Substitutions in a nanobody against a bacterial HTH arsR-type domain-containing protein

The target was a bacterial HTH arsR-type domain-containing protein, possibly a single domain of it, with the sequence: MIAQYEKLFKALGDKSRLRILKMLELRPMCVCEIRYILKLSQPTVSGHLKILKEAGLVKDKKNGLWVTYSIKKDRLNNGVLNILKNLEKDSQIRKDLKLVESISREIVSRL

The starting nanobody, numbered sequentially along the chain like the target, was: QVQLVESGGGLVQPGRSLRLSCAASGYTDPFPVMAWYRQAPGKQRELVASIFVDGITVYADSVKGRFTISRDNGKNTVYLQMNSLKPEDTAVYYCNVGARRYWGQGTQVTVSS

Computed backbone of the complex, before any changes:
């Protein structure tokens, strides 16, 4: 129990990972879309996603040639997302979410 | 409510040009991405071109060098200049914003020899 909570809170203690969680609340996303919005390298984004997945916050699904990530829905994670609700007022989070609504894998994979 | 109005479609001979326009209303800020898609009979809708608010453009391989996408951020309007048209460009062309969320009614482009 304590070790699970330690891993969870360590995963939440990063600006990029908080941004990823808020973006994934809107819809499942591929690494390419997350990279585009965060302006980070693929290894860096994949490392963040691995930390989030190991903390039980996100899951991945292979869809043919690409992998999508989504929030792992459960009671604990719903509580976490509730704690983070006020981040929707943050200027960076607002900018991120506007981009999530405007881009797609099809568009950004061709950059 | 966002509304998209396409114009500029028509019937033309191969090798001719058309210019499509799409005006977006019901939204005050410039869309981060505006795009044109097309759908030929019996085929899936495909991306033709997209343009980001900062001017970055993306094109399908089949239209590179022939089509040019542009936008007027002040009017939330996107344009598609289609040069050297081929019969295979025949399709209904759709304006899109919001990552496939908002679509226009479509405008028919027919290229017939």
């Amino acid at each position: 129990m304590i070790a699970q909570y330690e891993k969870l809170f360590k995963a939440l203690g990063d600006k990029s990972r908080l941004r990823i969680l808020k973006m994934l609340e809107l819809r499942p996303m591929c690494v390419c879309e997350i990279r585009y919005i965060l302006k980070l390298s693929q290894p860096t984004v994949s490392g963040h996603l691995k930390i989030l997945k190991e903390a039980g916050l996100v899951k991945d699904k292979k869809n043919g040639l690409w992998v999508t990530y989504s929030i792992k829905k459960d009671r604990l994670n719903n509580g976490v997302l509730n704690i983070l609700k006020n981040l929707e007022k943050d200027s960076q989070i607002r900018k991120d979410l506007k981009l999530v609504e405007s881009i797609s894998r099809e568009i950004v994979s061709r950059l | 409510q966002v509304q998209l109005v396409e114009s500029g479609g028509g019937l033309v001979q191969p090798g001719r040009s058309l210019r499509l326009s799409c005006a977006a209303s019901g939204y005050t800020d410039p869309f981060p991405v505006m795009a044109w898609y097309r759908q030929a009979p019996g085929k899936q809708r495909e991306l033709v071109a997209s343009i980001f608010v900062d001017g970055i453009t993306v094109y399908a391989d089949s239209v590179k060098g022939r089509f040019t996408i542009s936008r007027d951020n002040g009017k939330n309007t996107v344009y598609l200049q289609m040069n050297s048209l081929k019969p295979e460009d025949t399709a209904v062309y759709y304006c899109n914003v919001g990552a496939r969320r908002y679509w226009g009614q479509g405008t028919q482009v027919t290229v017939s020899s």

All structures and binding outcomes described here were computed by prediction, and none was measured.

Step 1. Ser50Met/Ile56Leu/Tyr59Lys, all in the binder's CDR2, had a negative predicted effect relative to the starting design. The substitutions replaced a small polar side chain with a long nonpolar one, shifted an aliphatic branch point, and exchanged a ring for a positive charge. Neither design could be placed on the target with confidence, so contacts offered no explanation. The starting design remained the running best.

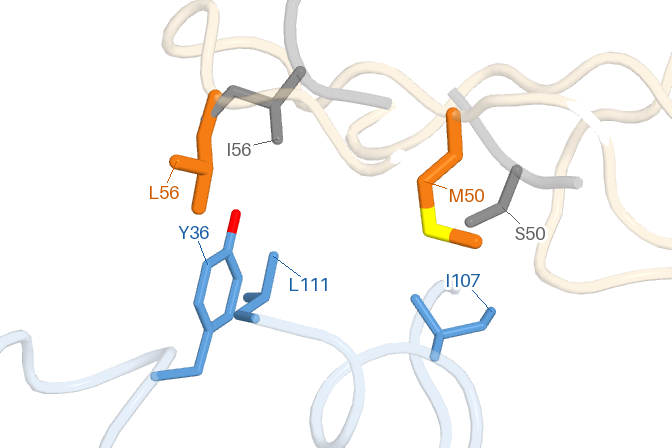
Ser50Met and Ile56Leu are shown with target Tyr36, Ile107 and Leu111, with old side chains in gray, new ones in orange and target residues in blue. In every panel, a dashed line is a polar contact in that particular model; only those that persist from model to model count as bonds in the text.

Step 2. Phe52Gly/Arg100Lys/Arg101Pro made the nanobody less likely to bind, by the model. CDR2 lost an aromatic side chain, while CDR3 lost a positive charge and acquired a proline, which restricts the backbone. The binding geometry was again unresolved, and the loss could not be assigned to any single substitution. The set was discarded.

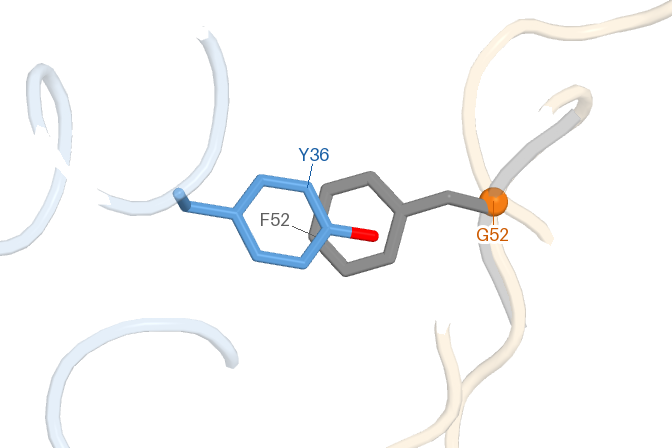
Phe52Gly is shown with target Tyr36, the old binder laid onto the new pose.

Step 3. For Ser50Trp alone, the predicted effect was negative. A bulky indole at this CDR2 position left the nanobody without a reliable placement, just as serine had. There were no dependable contacts to interpret, and the starting design stayed the running best.

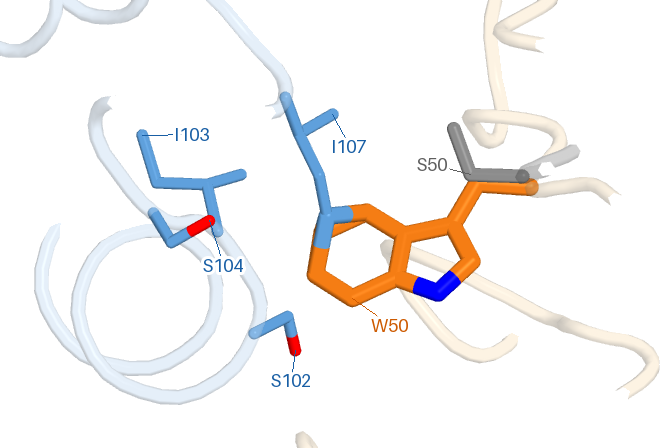
Ser50Trp is shown with target Ser102, Ile103, Ser104 and Ile107.

Step 4. With Val58Leu in CDR2, the binder was less likely to bind, by the model. Leucine kept the nonpolar character but was longer and branched farther from the backbone. The complex remained too uncertain to show why this mattered, and valine was retained.

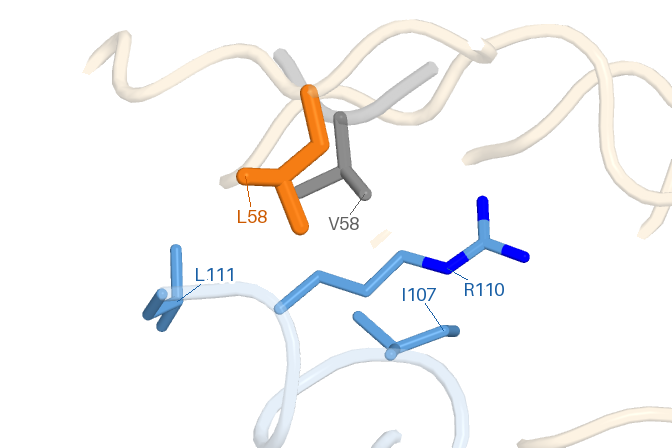
Val58Leu is shown with target Ile107, Arg110 and Leu111.

Step 5. Ser50Ala had a large positive predicted effect. Where the serine design had found no settled position, the variant docked with its Ala50 against target Ile107, a nonpolar helix residue. The only chemical difference was the removal of a hydroxyl group, which is costly to bury without a hydrogen-bonding partner. Taken with the methionine and tryptophan variants, this suggested that position 50 needed to be both small and nonpolar to sit close to the isoleucine. The variant became the running best.

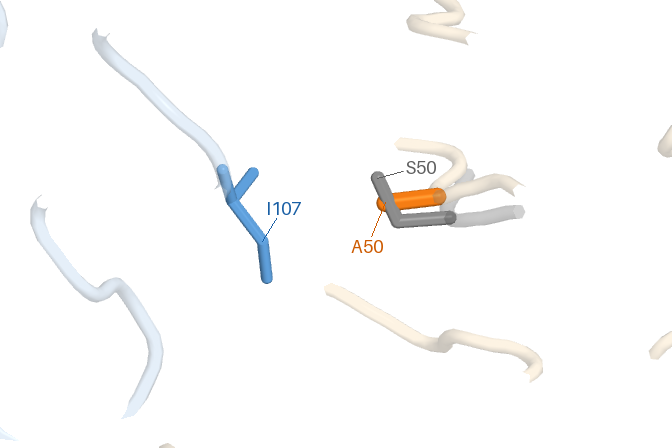
Ser50Ala is shown with target Ile107.

Step 6. Pro32Tyr, in CDR1, made the binder more likely to bind, by the model. Proline had rested against target Lys98 and Ser102. Tyrosine kept the Ser102 contact, exchanged Lys98 for the nonpolar Leu99 and Ile103, and formed a hydrogen bond to target Tyr36. A side chain with both a broad ring and a polar tip probably suited this mixed surface. The gain came despite losses elsewhere: binder Val33 left target Ser102, and the binder's framework residue Leu47 lost both its packing and its backbone hydrogen bond with target Glu106. Tyr32 joined Ala50 in the running best.

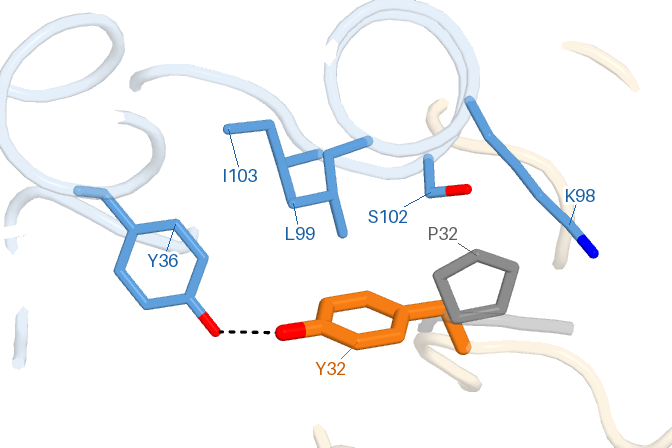
Pro32Tyr is shown with target Tyr36, Lys98, Leu99, Ser102 and Ile103.

Step 7. The predicted effect of Phe52Leu, in CDR2, was negative. The phenylalanine ring had lain against target Ile107 and Leu111, whereas leucine only grazed those residues and target Tyr36. Both side chains are hydrophobic, so the difference probably lay in size and shape, with the smaller leucine unable to cover the patch as the flat ring had. Phe52 was kept.

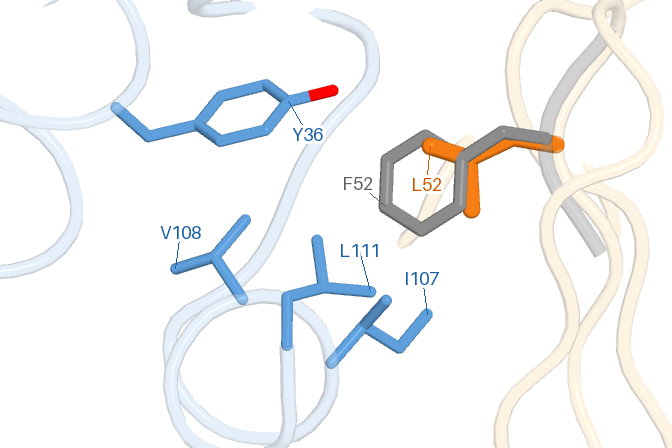
Phe52Leu is shown with target Tyr36, Ile107, Val108 and Leu111.

Step 8. Arg100Ala, in CDR3, left the predicted likelihood of binding essentially unchanged. The arginine had only brushed target Glu106, and alanine made no persistent contact. Although arginine and glutamate carry opposite charges, this loose encounter apparently contributed little. The running best kept its arginine.

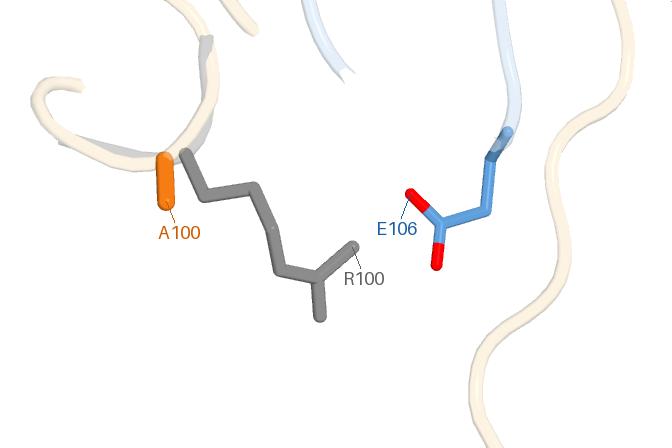
Arg100Ala is shown with target Glu106.

Step 9. After Phe52Tyr, the nanobody was far less likely to bind, by the model. Phenylalanine had covered target Ile107 and Leu111, but with a hydroxyl added to the ring the complex could no longer be modelled with confidence. A plausible reading was that the nonpolar site offered that group neither room nor a partner. Together with the leucine result, this pointed to a need for a sizeable side chain that was also wholly nonpolar. The substitution was rejected.

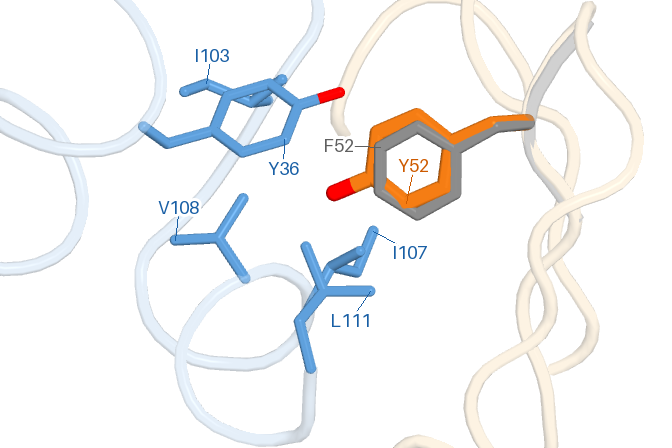
Phe52Tyr is shown with target Tyr36, Ile103, Ile107, Val108 and Leu111, the variant laid onto the earlier design's pose.

Step 10. Ile56Thr/Tyr59Phe/Gly98Lys had a positive predicted effect. In CDR2, position 56 stayed in marginal contact with target Leu111, as did position 59 with target Arg110. The clear difference was in CDR3, where glycine had merely skimmed target Glu101 and the binder's new Lys98 formed a salt bridge with it. A long, positively charged side chain is a natural partner for a glutamate on a helix surface. The bridge was thus a plausible source of the gain, but the substitutions were made together and none could be credited alone. All three entered the running best.

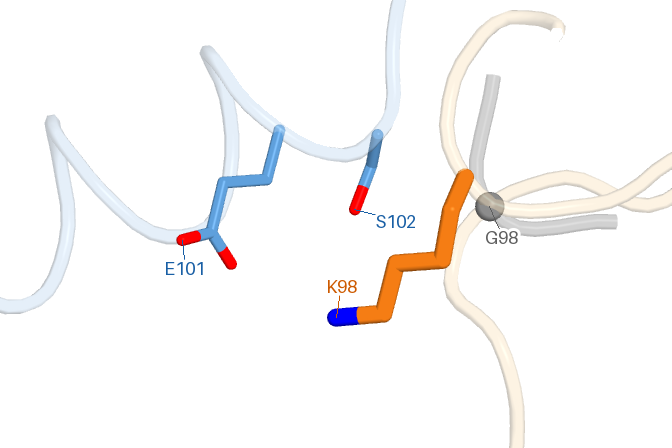
Gly98Lys is shown with target Glu101 and Ser102.

Step 11. For Thr56His/Val58Ile/Ala99Ser, the predicted effect was strongly negative. In CDR2, histidine touched target Leu111 as lightly as threonine had, and isoleucine added target Ile107 to valine's contacts with Arg110 and Leu111. In CDR3, alanine had nestled against target Ile103. Serine instead hydrogen-bonded to the backbone of that residue, lay against target Ser102 and formed a backbone-to-backbone hydrogen bond with target Glu101. These richer contacts did not explain the decline. Crowding at position 58 or the loss of nonpolar packing at position 99 may have contributed, but neither was isolated. The running best was unchanged.

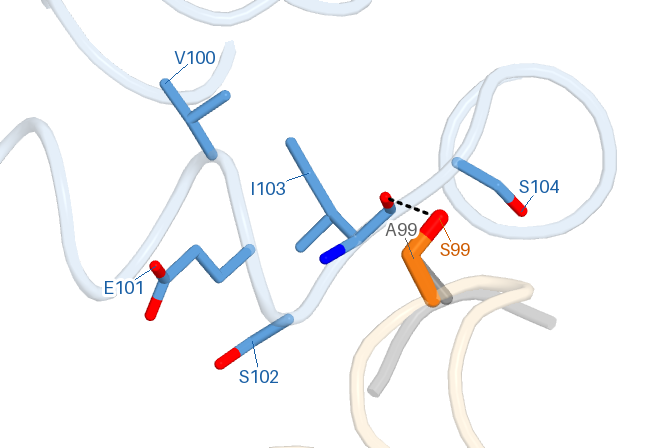
Ala99Ser is shown with target Val100, Glu101, Ser102, Ile103 and Ser104.

Step 12. Tyr32Pro/Lys98Gly/Ala99Ser gave a binder that was less likely to bind, by the model. Proline still met target Leu99 and Ser102, but lacked tyrosine's contact with Ile103 and its hydrogen bond to Tyr36. Glycine gave up the salt bridge and made only glancing contact with target Glu101 and Ser102, while serine lay against target Ile103 as alanine had. New salt bridges appeared, from binder Asp29 to target Lys98 and from binder Arg101 to target Glu101, but they evidently did not compensate. The result was consistent with useful roles for the binder's Tyr32 and Lys98, without separating them. The set was not carried forward.

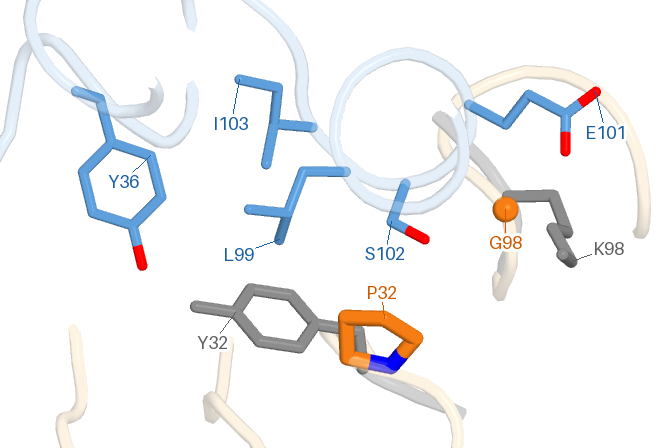
Tyr32Pro and Lys98Gly are shown with target Tyr36, Leu99, Glu101, Ser102 and Ile103.

Step 13. Val33His, in CDR1, had a large negative predicted effect. Valine had sat against target Ile107. Histidine touched both Ile107 and Ile103, and binder Ala99 gained a backbone-to-backbone hydrogen bond with target Ser102. The added contacts did not account for the outcome, but their chemistry offered a possible reason: a larger, polar imidazole was pressed against isoleucine side chains that could not satisfy its nitrogen atoms. Val33 stayed in the running best.

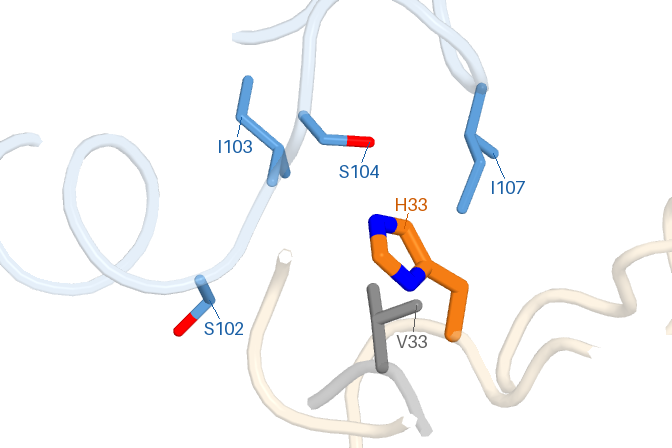
Val33His is shown with target Ser102, Ile103, Ser104 and Ile107.

Step 14. With Tyr32Pro/Ala50Ser/Phe59Tyr, the design was much less likely to bind, by the model. These returns to the starting residues left no reliable docking arrangement. Before them, Tyr32 had engaged target Tyr36, Leu99, Ser102 and Ile103, Ala50 had met target Ile107, and Phe59 had brushed target Arg110. Serine at position 50 was the leading suspect, since Pro32 and Tyr59 had both been compatible with a defined complex in step 5, although this step did not isolate it. The running best stood.

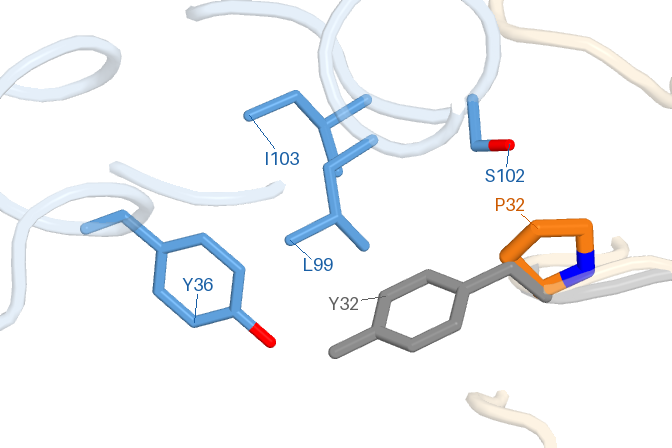
Tyr32Pro is shown with target Tyr36, Leu99, Ser102 and Ile103, the variant laid onto the earlier design's pose.

Step 15. The predicted effect of Thr28Ser was neutral. Neither residue at this CDR1 position made lasting contact with the target, so removing a methyl group presumably disturbed nothing at the interface. Threonine was retained.

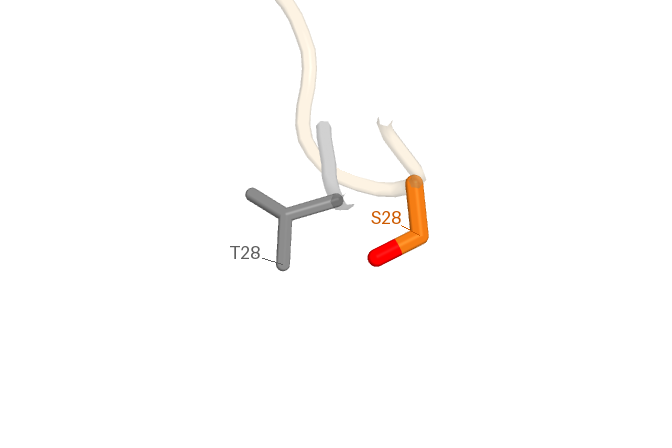
Thr28Ser is shown, with no target residue close enough to be drawn.

Step 16. Val53Ile left the binder about as likely to bind as before, by the model. Although this CDR2 position adjoined the binder's sensitive Phe52, neither valine nor isoleucine engaged the target consistently. The extra nonpolar bulk apparently had nothing to cover, and it was not adopted.

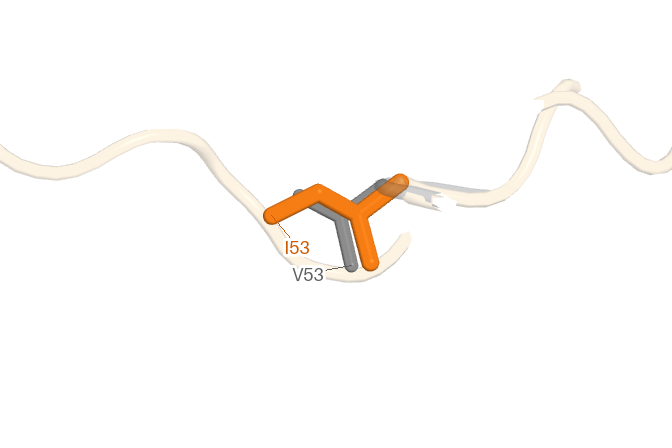
Val53Ile is shown, with no target residue close enough to be drawn.

Step 17. Phe59Trp, in CDR2, had no appreciable predicted effect. Phenylalanine had been in slight contact with target Arg110, and the tryptophan variant formed a backbone hydrogen bond to that residue. The bond brought no evident benefit, which suggested that ring size mattered little at this edge of the interface. Phe59 was kept.

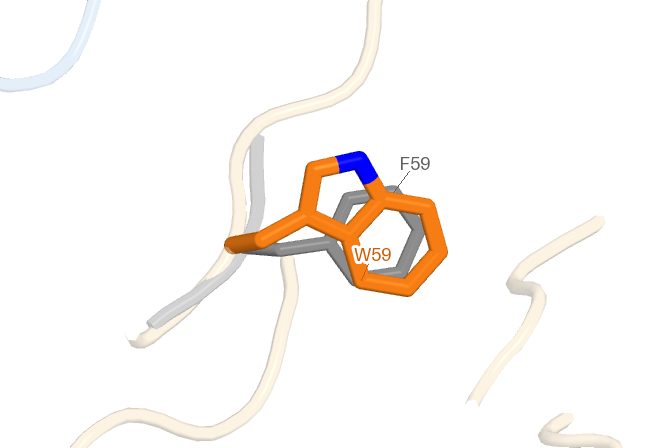
Phe59Trp is shown, with no target residue close enough to be drawn.

The best design overall was the one reached in step 10, carrying Pro32Tyr/Ser50Ala/Ile56Thr/Tyr59Phe/Gly98Lys. It was far more likely to bind than the starting nanobody, by the model, although its interface was predicted with only moderate confidence. Its sequence was: QVQLVESGGGLVQPGRSLRLSCAASGYTDPFYVMAWYRQAPGKQRELVAAIFVDGTTVFADSVKGRFTISRDNGKNTVYLQMNSLKPEDTAVYYCNVKARRYWGQGTQVTVSS

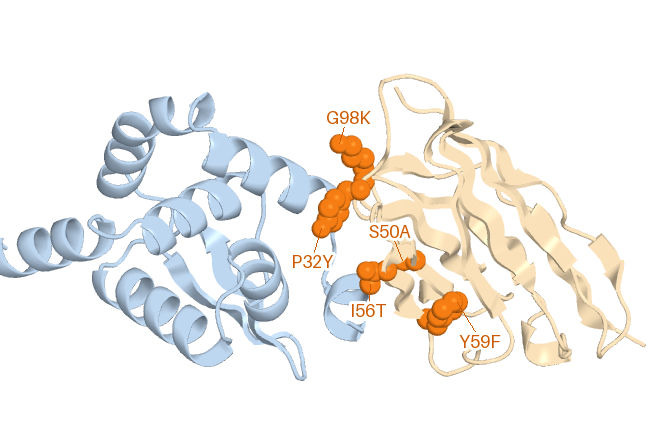
The whole final complex is shown with the target in pale blue, the binder in pale orange and the side chains that differ from the start as orange spheres.

The predictions favored a binder that covered the nonpolar residues near the target's C terminus, above all Ile107, with closely fitting nonpolar side chains. Around that isoleucine they preferred a tiny alanine at binder position 50, a compact valine at 33 and a phenylalanine at 52, which also reached target Leu111. Binder Val58 lay against target Arg110 and Leu111, framework Leu47 against target Glu106, Ile107 and Arg110, and binder Ala99 against target Ile103.

Polar groups were favored beside this core, where they had partners. A tyrosine at binder position 32 spanned target Leu99, Ser102 and Ile103 and hydrogen-bonded to Tyr36. A lysine at binder position 98 paired with target Glu101, though its contribution was never isolated. The substitutions tried alone at binder positions 28, 53, 59 and 100 made little predicted difference.

The predictions argued against a hydroxyl or a bulky side chain at binder position 50, a hydroxyl or a smaller side chain at 52, and histidine at 33. With less certainty, they also disfavored enlarging Val58 or placing serine at 99. Extra contacts and hydrogen bonds did not by themselves improve predicted binding, which appeared to depend more on matching the size and polarity of each side chain to the surface it faced.